User: The target is a bacterial DUF2200 domain-containing protein: MAGHRIFGTPVAAVYPHYLAKVERKGHTKAELDTVIEWLTGFDDRALAQHLADETSFEDFFAAAHLNPNAPLITGVICGVRIEELEDPLMRQIRYLDKLVDEVAKGRPMAKVLRTT

The starting nanobody, numbered sequentially along its chain, is: DVQLVESGGGLVQAGGSLRLSCAASGFTFDIYNMYWGRQAPGKGREWVSGIEQDGDGIAYASSVKGRFTISRDNAKNTLYLQMNNLKPEDTALYYCARSPILTGDPDDFDYWGQGTQVTVSS

The two are predicted to dock like this:
Amino acid sequence: MAGHRIFGTPVAAVYPHYLAKVERKGHTKAELDTVIEWLTGFDDRALAQHLADETSFEDFFAAAHLNPNAPLITGVICGVRIEELEDPLMRQIRYLDKLVDEVAKGRPMAKVLRTT
Amino acid sequence: DVQLVESGGGLVQAGGSLRLSCAASGFTFDIYNMYWGRQAPGKGREWVSGIEQDGDGIAYASSVKGRFTISRDNAKNTLYLQMNNLKPEDTALYYCARSPILTGDPDDFDYWGQGTQVTVSS
């Protein structure tokens, strides 16, 4: 289908739910922001500005410099196998979903932030 | 006010079928992922199935895969669960839930209904 509803959704509308997820499991905003920034190439200032501007997921990832190791993010999130997704934007959103889930599950940050 | 109202539960023999419905109101239904969860007596909440906003992404817990079918009708603001080949271990209070995030963890639901009881006798 052309245009998933999530593509036009502000990242700021979803961010508090990601934060609640990681904090409920004893993890921090700093850890959440670290994985977002690793994935997107944004620094703290750019991330805060996108949240304040209510930047959509589509525009957020269009402005990002996606980490070149993002394709190492594989596996299943909520029944969806990430490496099988064909839409690049949906795949980028699912990369973020996967990293947040790993932080919430307490995976060591050195493993969450993929390296070769 | 957000409301999620489940119906269609009941008592059924093992091997039988039930169809649950969840009527949603008070929010824009088609921008939320929707989920079914269940809670057996004395146990925590269990994630059962999820469906993305437009009906394309669908997932099931391994214990129900192949037996349960989730669907949604965005024109009617309604979520469904078709449950076939029911087993005694499926006995639980079934509730529908929403979340703006894709999740397999019931702690991530931001709203859920009171639920409908499903009891499967042997």

All structures and outcomes here come from comparing computed predictions, not from measurements.

The first trial is G57T in the binder's CDR2, where glycine has no steady contact with the target. What happens?

Model: The replacement is expected to enhance affinity, and this variant becomes the working design. T57 rests against V80 in a target loop, so its methyl group probably supplies a small hydrophobic contact that glycine cannot.

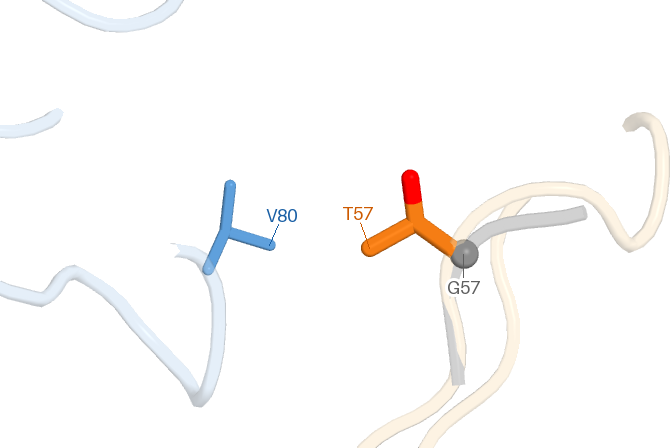
G57T beside target V80, with the old residue in gray, the new side chain in orange and target residues in blue. Only one of the repeated predictions is pictured each time, with dashes for its possible hydrogen bonds; the discussion ignores those that don't recur across predictions.

User: In CDR3, binder I101 sits against target Y18. How does I101Y fare?

Model: It is a far poorer predicted binder, so I101 stays. The nanobody can no longer be placed reliably on the target, leaving no contacts to interpret. A tyrosine ring may be too bulky for the space beside this helix.

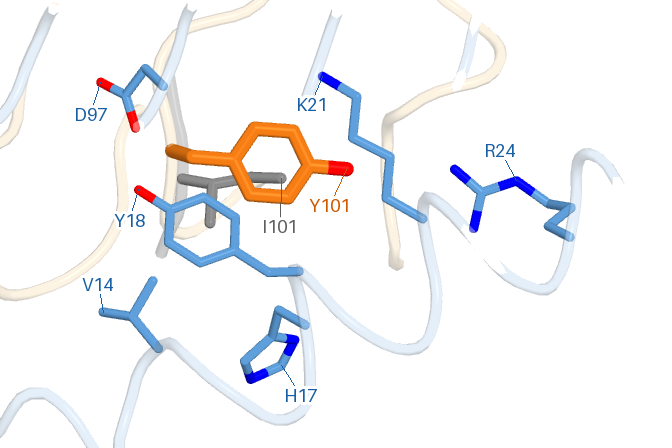
I101Y with target V14, H17, Y18, K21, R24 and D97.

User: Binder D30, in CDR1, forms a salt bridge with target R5. What about D30E?

Model: Predicted affinity is about the same, and the working design keeps D30. E30 touches R5 without the salt bridge, binder Q53 also meets R5, and the hydrogen bond to target H4 passes from binder D54 to D56. These gains and losses may roughly cancel.

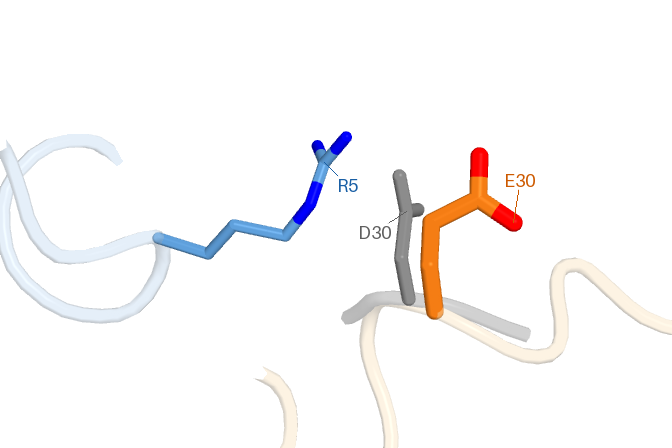
D30E next to target R5.

User: Back at binder I101, which contacts target Y18, what does I101R do?

Model: It is expected to reduce affinity sharply and is set aside. No trustworthy arrangement of the complex emerges. Arginine and tyrosine are both larger and more polar than isoleucine, which suggests that this spot suits a compact hydrophobic side chain.

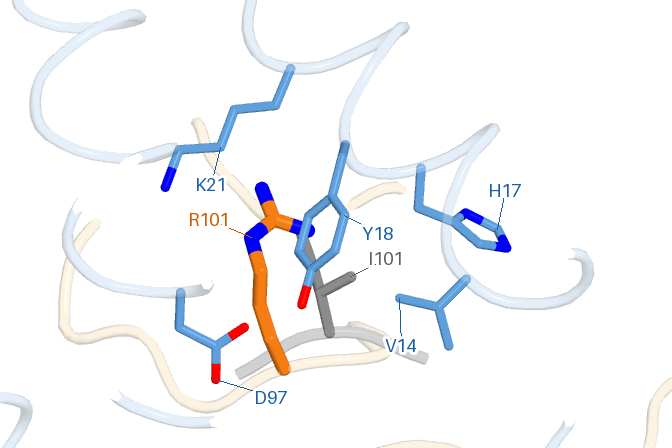
I101R with target V14, H17, Y18, K21 and D97.

User: The working design's T57 leans on target V80. And T57F?

Model: This is expected to hurt badly, so threonine remains. The binding geometry becomes too uncertain to describe. Plausibly there is room beside V80 for a small side chain, but not for an aromatic ring.

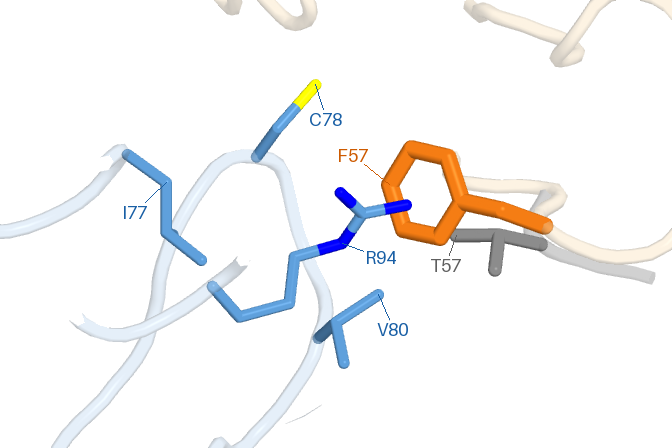
T57F with target I77, C78, V80 and R94.

User: Binder T103, in CDR3, only grazes target K21 and C78. What follows from T103F?

Model: The variant is a much poorer predicted binder and is dropped. Its position on the target is unresolved, so crowding by the ring is only a guess. A light contact need not mean that there is empty space to fill.

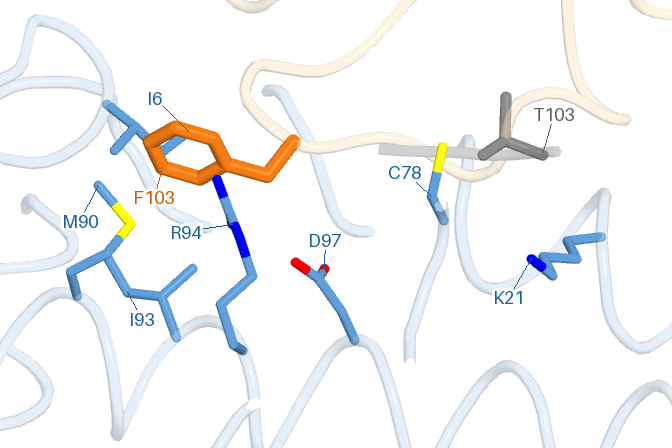
T103F laid onto the earlier design's pose, with target residues including K21, C78, R94 and D97.

User: Its CDR3 neighbour L102 nestles against target I77, C78 and R94. How does L102P compare?

Model: It is expected to reduce affinity, and leucine stays. P102 touches target C78 and D97 but leaves I77 and R94. Binder Q53 takes over from D54 in hydrogen bonding to target H4, while binder A59 and D110 lose target C78 and H17, respectively. Proline probably lacks leucine's reach and may also bend the loop.

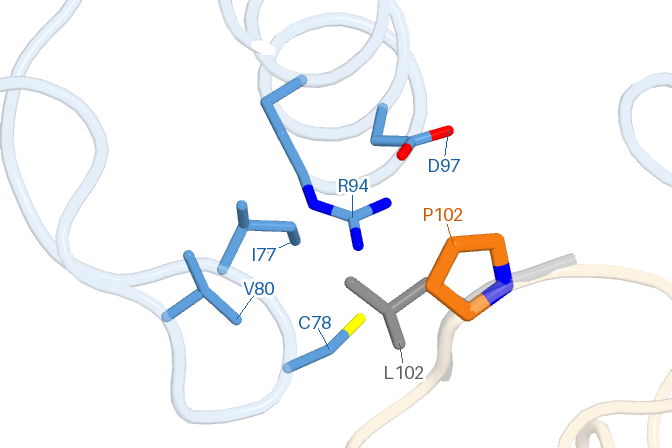
L102P with target I77, C78, V80, R94 and D97.

User: What about L102M, replacing that same leucine against target I77, C78 and R94?

Model: Methionine is also expected to hurt, so L102 is retained. M102 keeps C78 and R94 but trades I77 for target V80, and the same contacts of binder A59 and D110 disappear. Together, the two trials suggest that leucine's branched shape matters beyond its hydrophobicity.

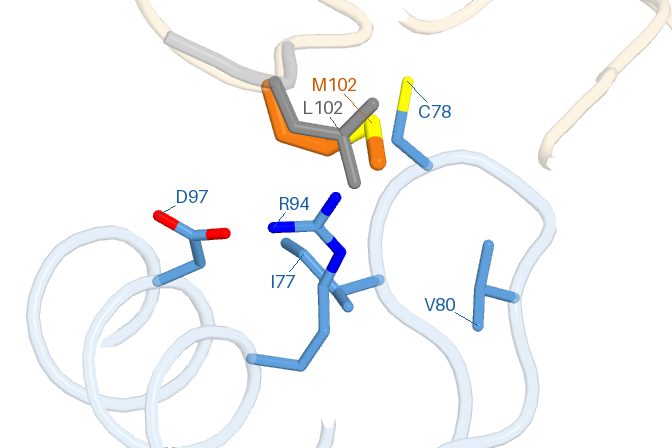
L102M with target I77, C78, V80, R94 and D97.

User: Binder P100, in CDR3, lies against target H17. What is the effect of P100I?

Model: It gives a better predicted binder and joins G57T in the working design. I100 keeps H17 and also reaches target V14, about one helical turn away. Covering that extra nonpolar surface is the likely benefit.

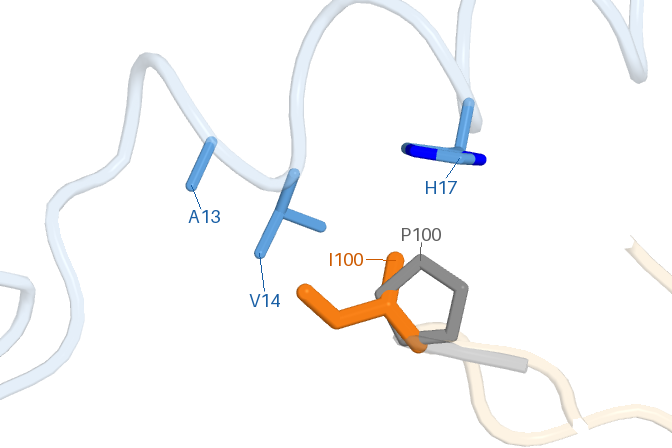
P100I with target A13, V14 and H17.

User: In CDR2, binder A59 touches target C78. How does A59L do?

Model: The replacement is expected to reduce affinity, so alanine stays. L59 touches both C78 and target G79, and the contacts alone do not explain the decline. Perhaps the larger side chain fits awkwardly so close to the target loop.

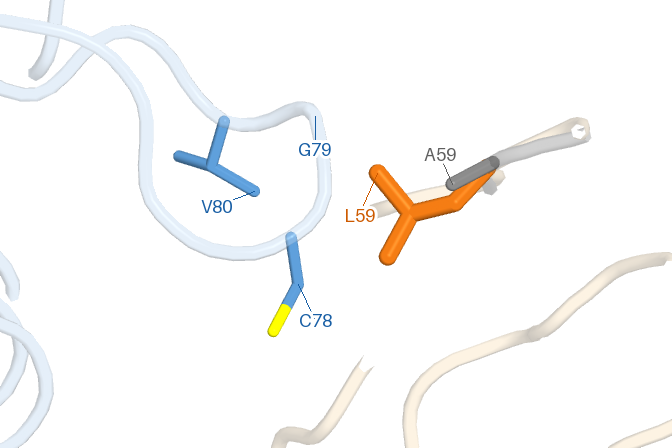
A59L with target C78, G79 and V80.

User: What does T103I do at the binder threonine that brushes target K21 and C78?

Model: It makes a poorer predicted binder and is not kept. I103 presses on C78, and their backbones form a hydrogen bond. Binder Y35 also meets C78, and binder W47 and A59 meet target G79. However, binder D54 loses its hydrogen bond to the backbone of target R5, and binder T57 and A59 part from target V80 and C78. As with phenylalanine, extra bulk here may disturb how the nanobody sits.

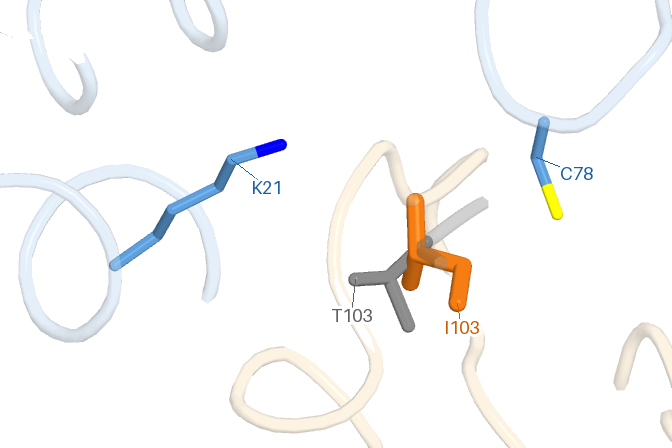
T103I with target K21 and C78.

User: Binder Q53, in CDR2, makes only glancing contact with target R5 and I6. And Q53W?

Model: It is expected to hurt greatly, and the working design keeps glutamine. W53 lies against target I6, M90 and R94, but binder D54 loses its hydrogen bond to the R5 backbone. The large ring may displace CDR2, although that lost bond hardly accounts for so large a drop.

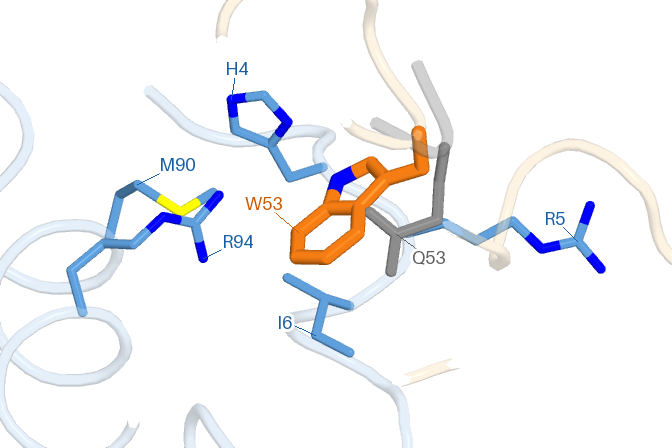
Q53W with target H4, R5, I6, M90 and R94.

User: In the working design, I101 contacts target Y18 and K21. What happens with I101P?

Model: Proline is expected to reduce affinity steeply, so isoleucine stays. P101 keeps Y18 but exchanges K21 for target H17. Binder L102 gains target V80, binder A59 loses target C78, and binder D108 comes close to the like-charged target D101. Proline probably reshapes CDR3, costing isoleucine's fit and introducing repulsion.

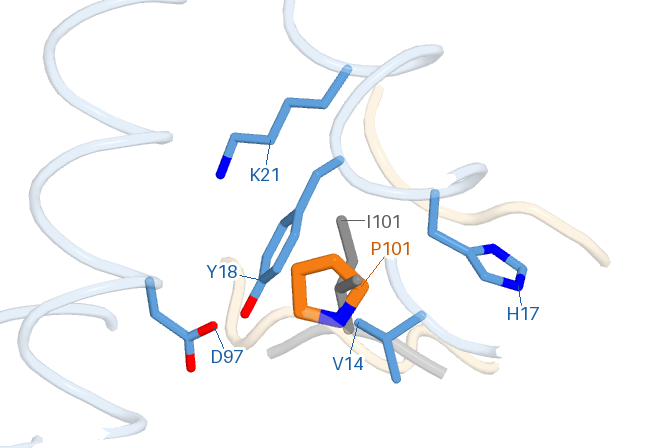
I101P with target V14, H17, Y18, K21 and D97.

User: Binder G104, in CDR3, just skims target C78. How does G104N turn out?

Model: It is expected to help and is carried forward alongside G57T/P100I. N104 still makes only faint contact with C78, so the contacts do not explain the gain. One possibility is that replacing a flexible glycine steadies the loop.

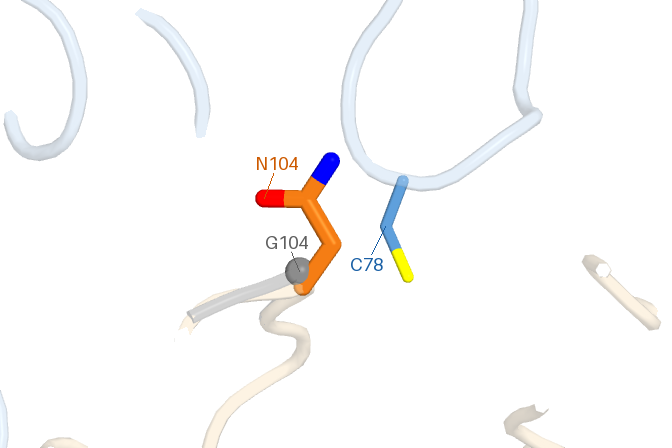
G104N beside target C78.

User: Binder D108, in CDR3, rests on target K21 and forms salt bridges with both K21 and R24. What about D108S?

Model: The result is a far poorer predicted binder, and D108 is retained. S108 scarcely reaches K21, and the salt bridges vanish. Binder Q53 and D54 also lose their hold on target R5. The likeliest cause is that neutral serine cannot complement these positively charged helix residues.

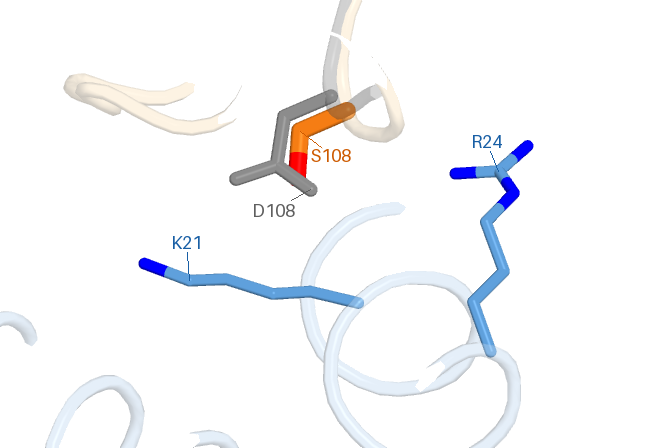
D108S with target K21 and R24.

User: The working design's I100 covers target V14 and H17. What does I100K do?

Model: Lysine is expected to hurt, so I100 stays. K100 touches H17 but not V14. Elsewhere, binder D30 gains a backbone hydrogen bond with target R5, and binder D56 hydrogen bonds to target H4. Both lysine and proline miss V14, which supports the idea that this hydrophobic contact gives isoleucine its advantage.

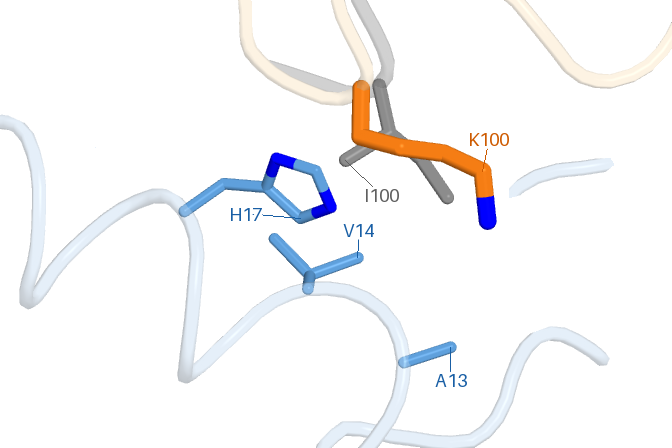
I100K with target A13, V14 and H17.

User: Which design ranks best overall?

Model: The G57T/P100I/G104N variant, a far better predicted binder than the start, with a confidently modelled interface. Its sequence is: DVQLVESGGGLVQAGGSLRLSCAASGFTFDIYNMYWGRQAPGKGREWVSGIEQDGDTIAYASSVKGRFTISRDNAKNTLYLQMNNLKPEDTALYYCARSIILTNDPDDFDYWGQGTQVTVSS

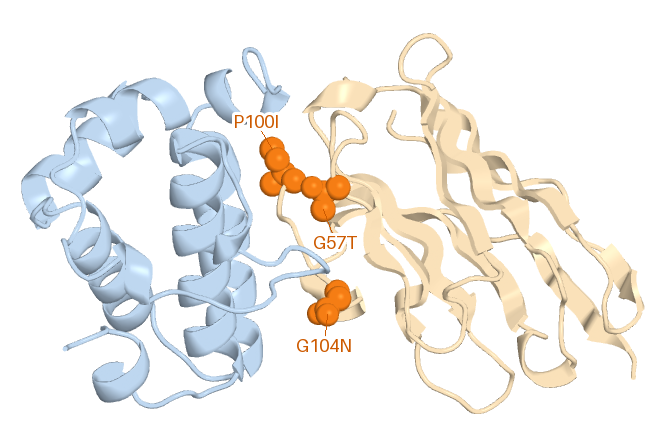
The whole final complex, with the target in pale blue, the binder in pale orange and side chains that differ from the start as orange spheres.

User: What does this target want from a binder?

Model: The predictions favor a CDR3 with a closely fitted core of branched hydrophobic side chains: I100 on target V14 and H17, I101 on target Y18 and K21, and L102 on target C78 and R94. Beside that core they favor negative charge, particularly binder D108 facing target K21 and R24. Binder D105 and D107 also pair with target K25, and binder E52 with target R94, though no trial tests them.

Around these positions, modest side chains are preferred in the binder: threonine at 57 against target V80, alanine at 59 against target C78, threonine at 103 and asparagine at 104. Either acidic residue serves at binder position 30, opposite target R5.

The predictions argue against aromatic rings at binder positions 53, 57, 101 and 103, proline at 101 or 102, positive charge at 100 or 101, and removing the charge at 108. Even leucine at 59, methionine at 102 and isoleucine at 103 are expected to hurt, so added hydrophobic contact appears useful only where the side chain fits and leaves the surrounding contacts intact.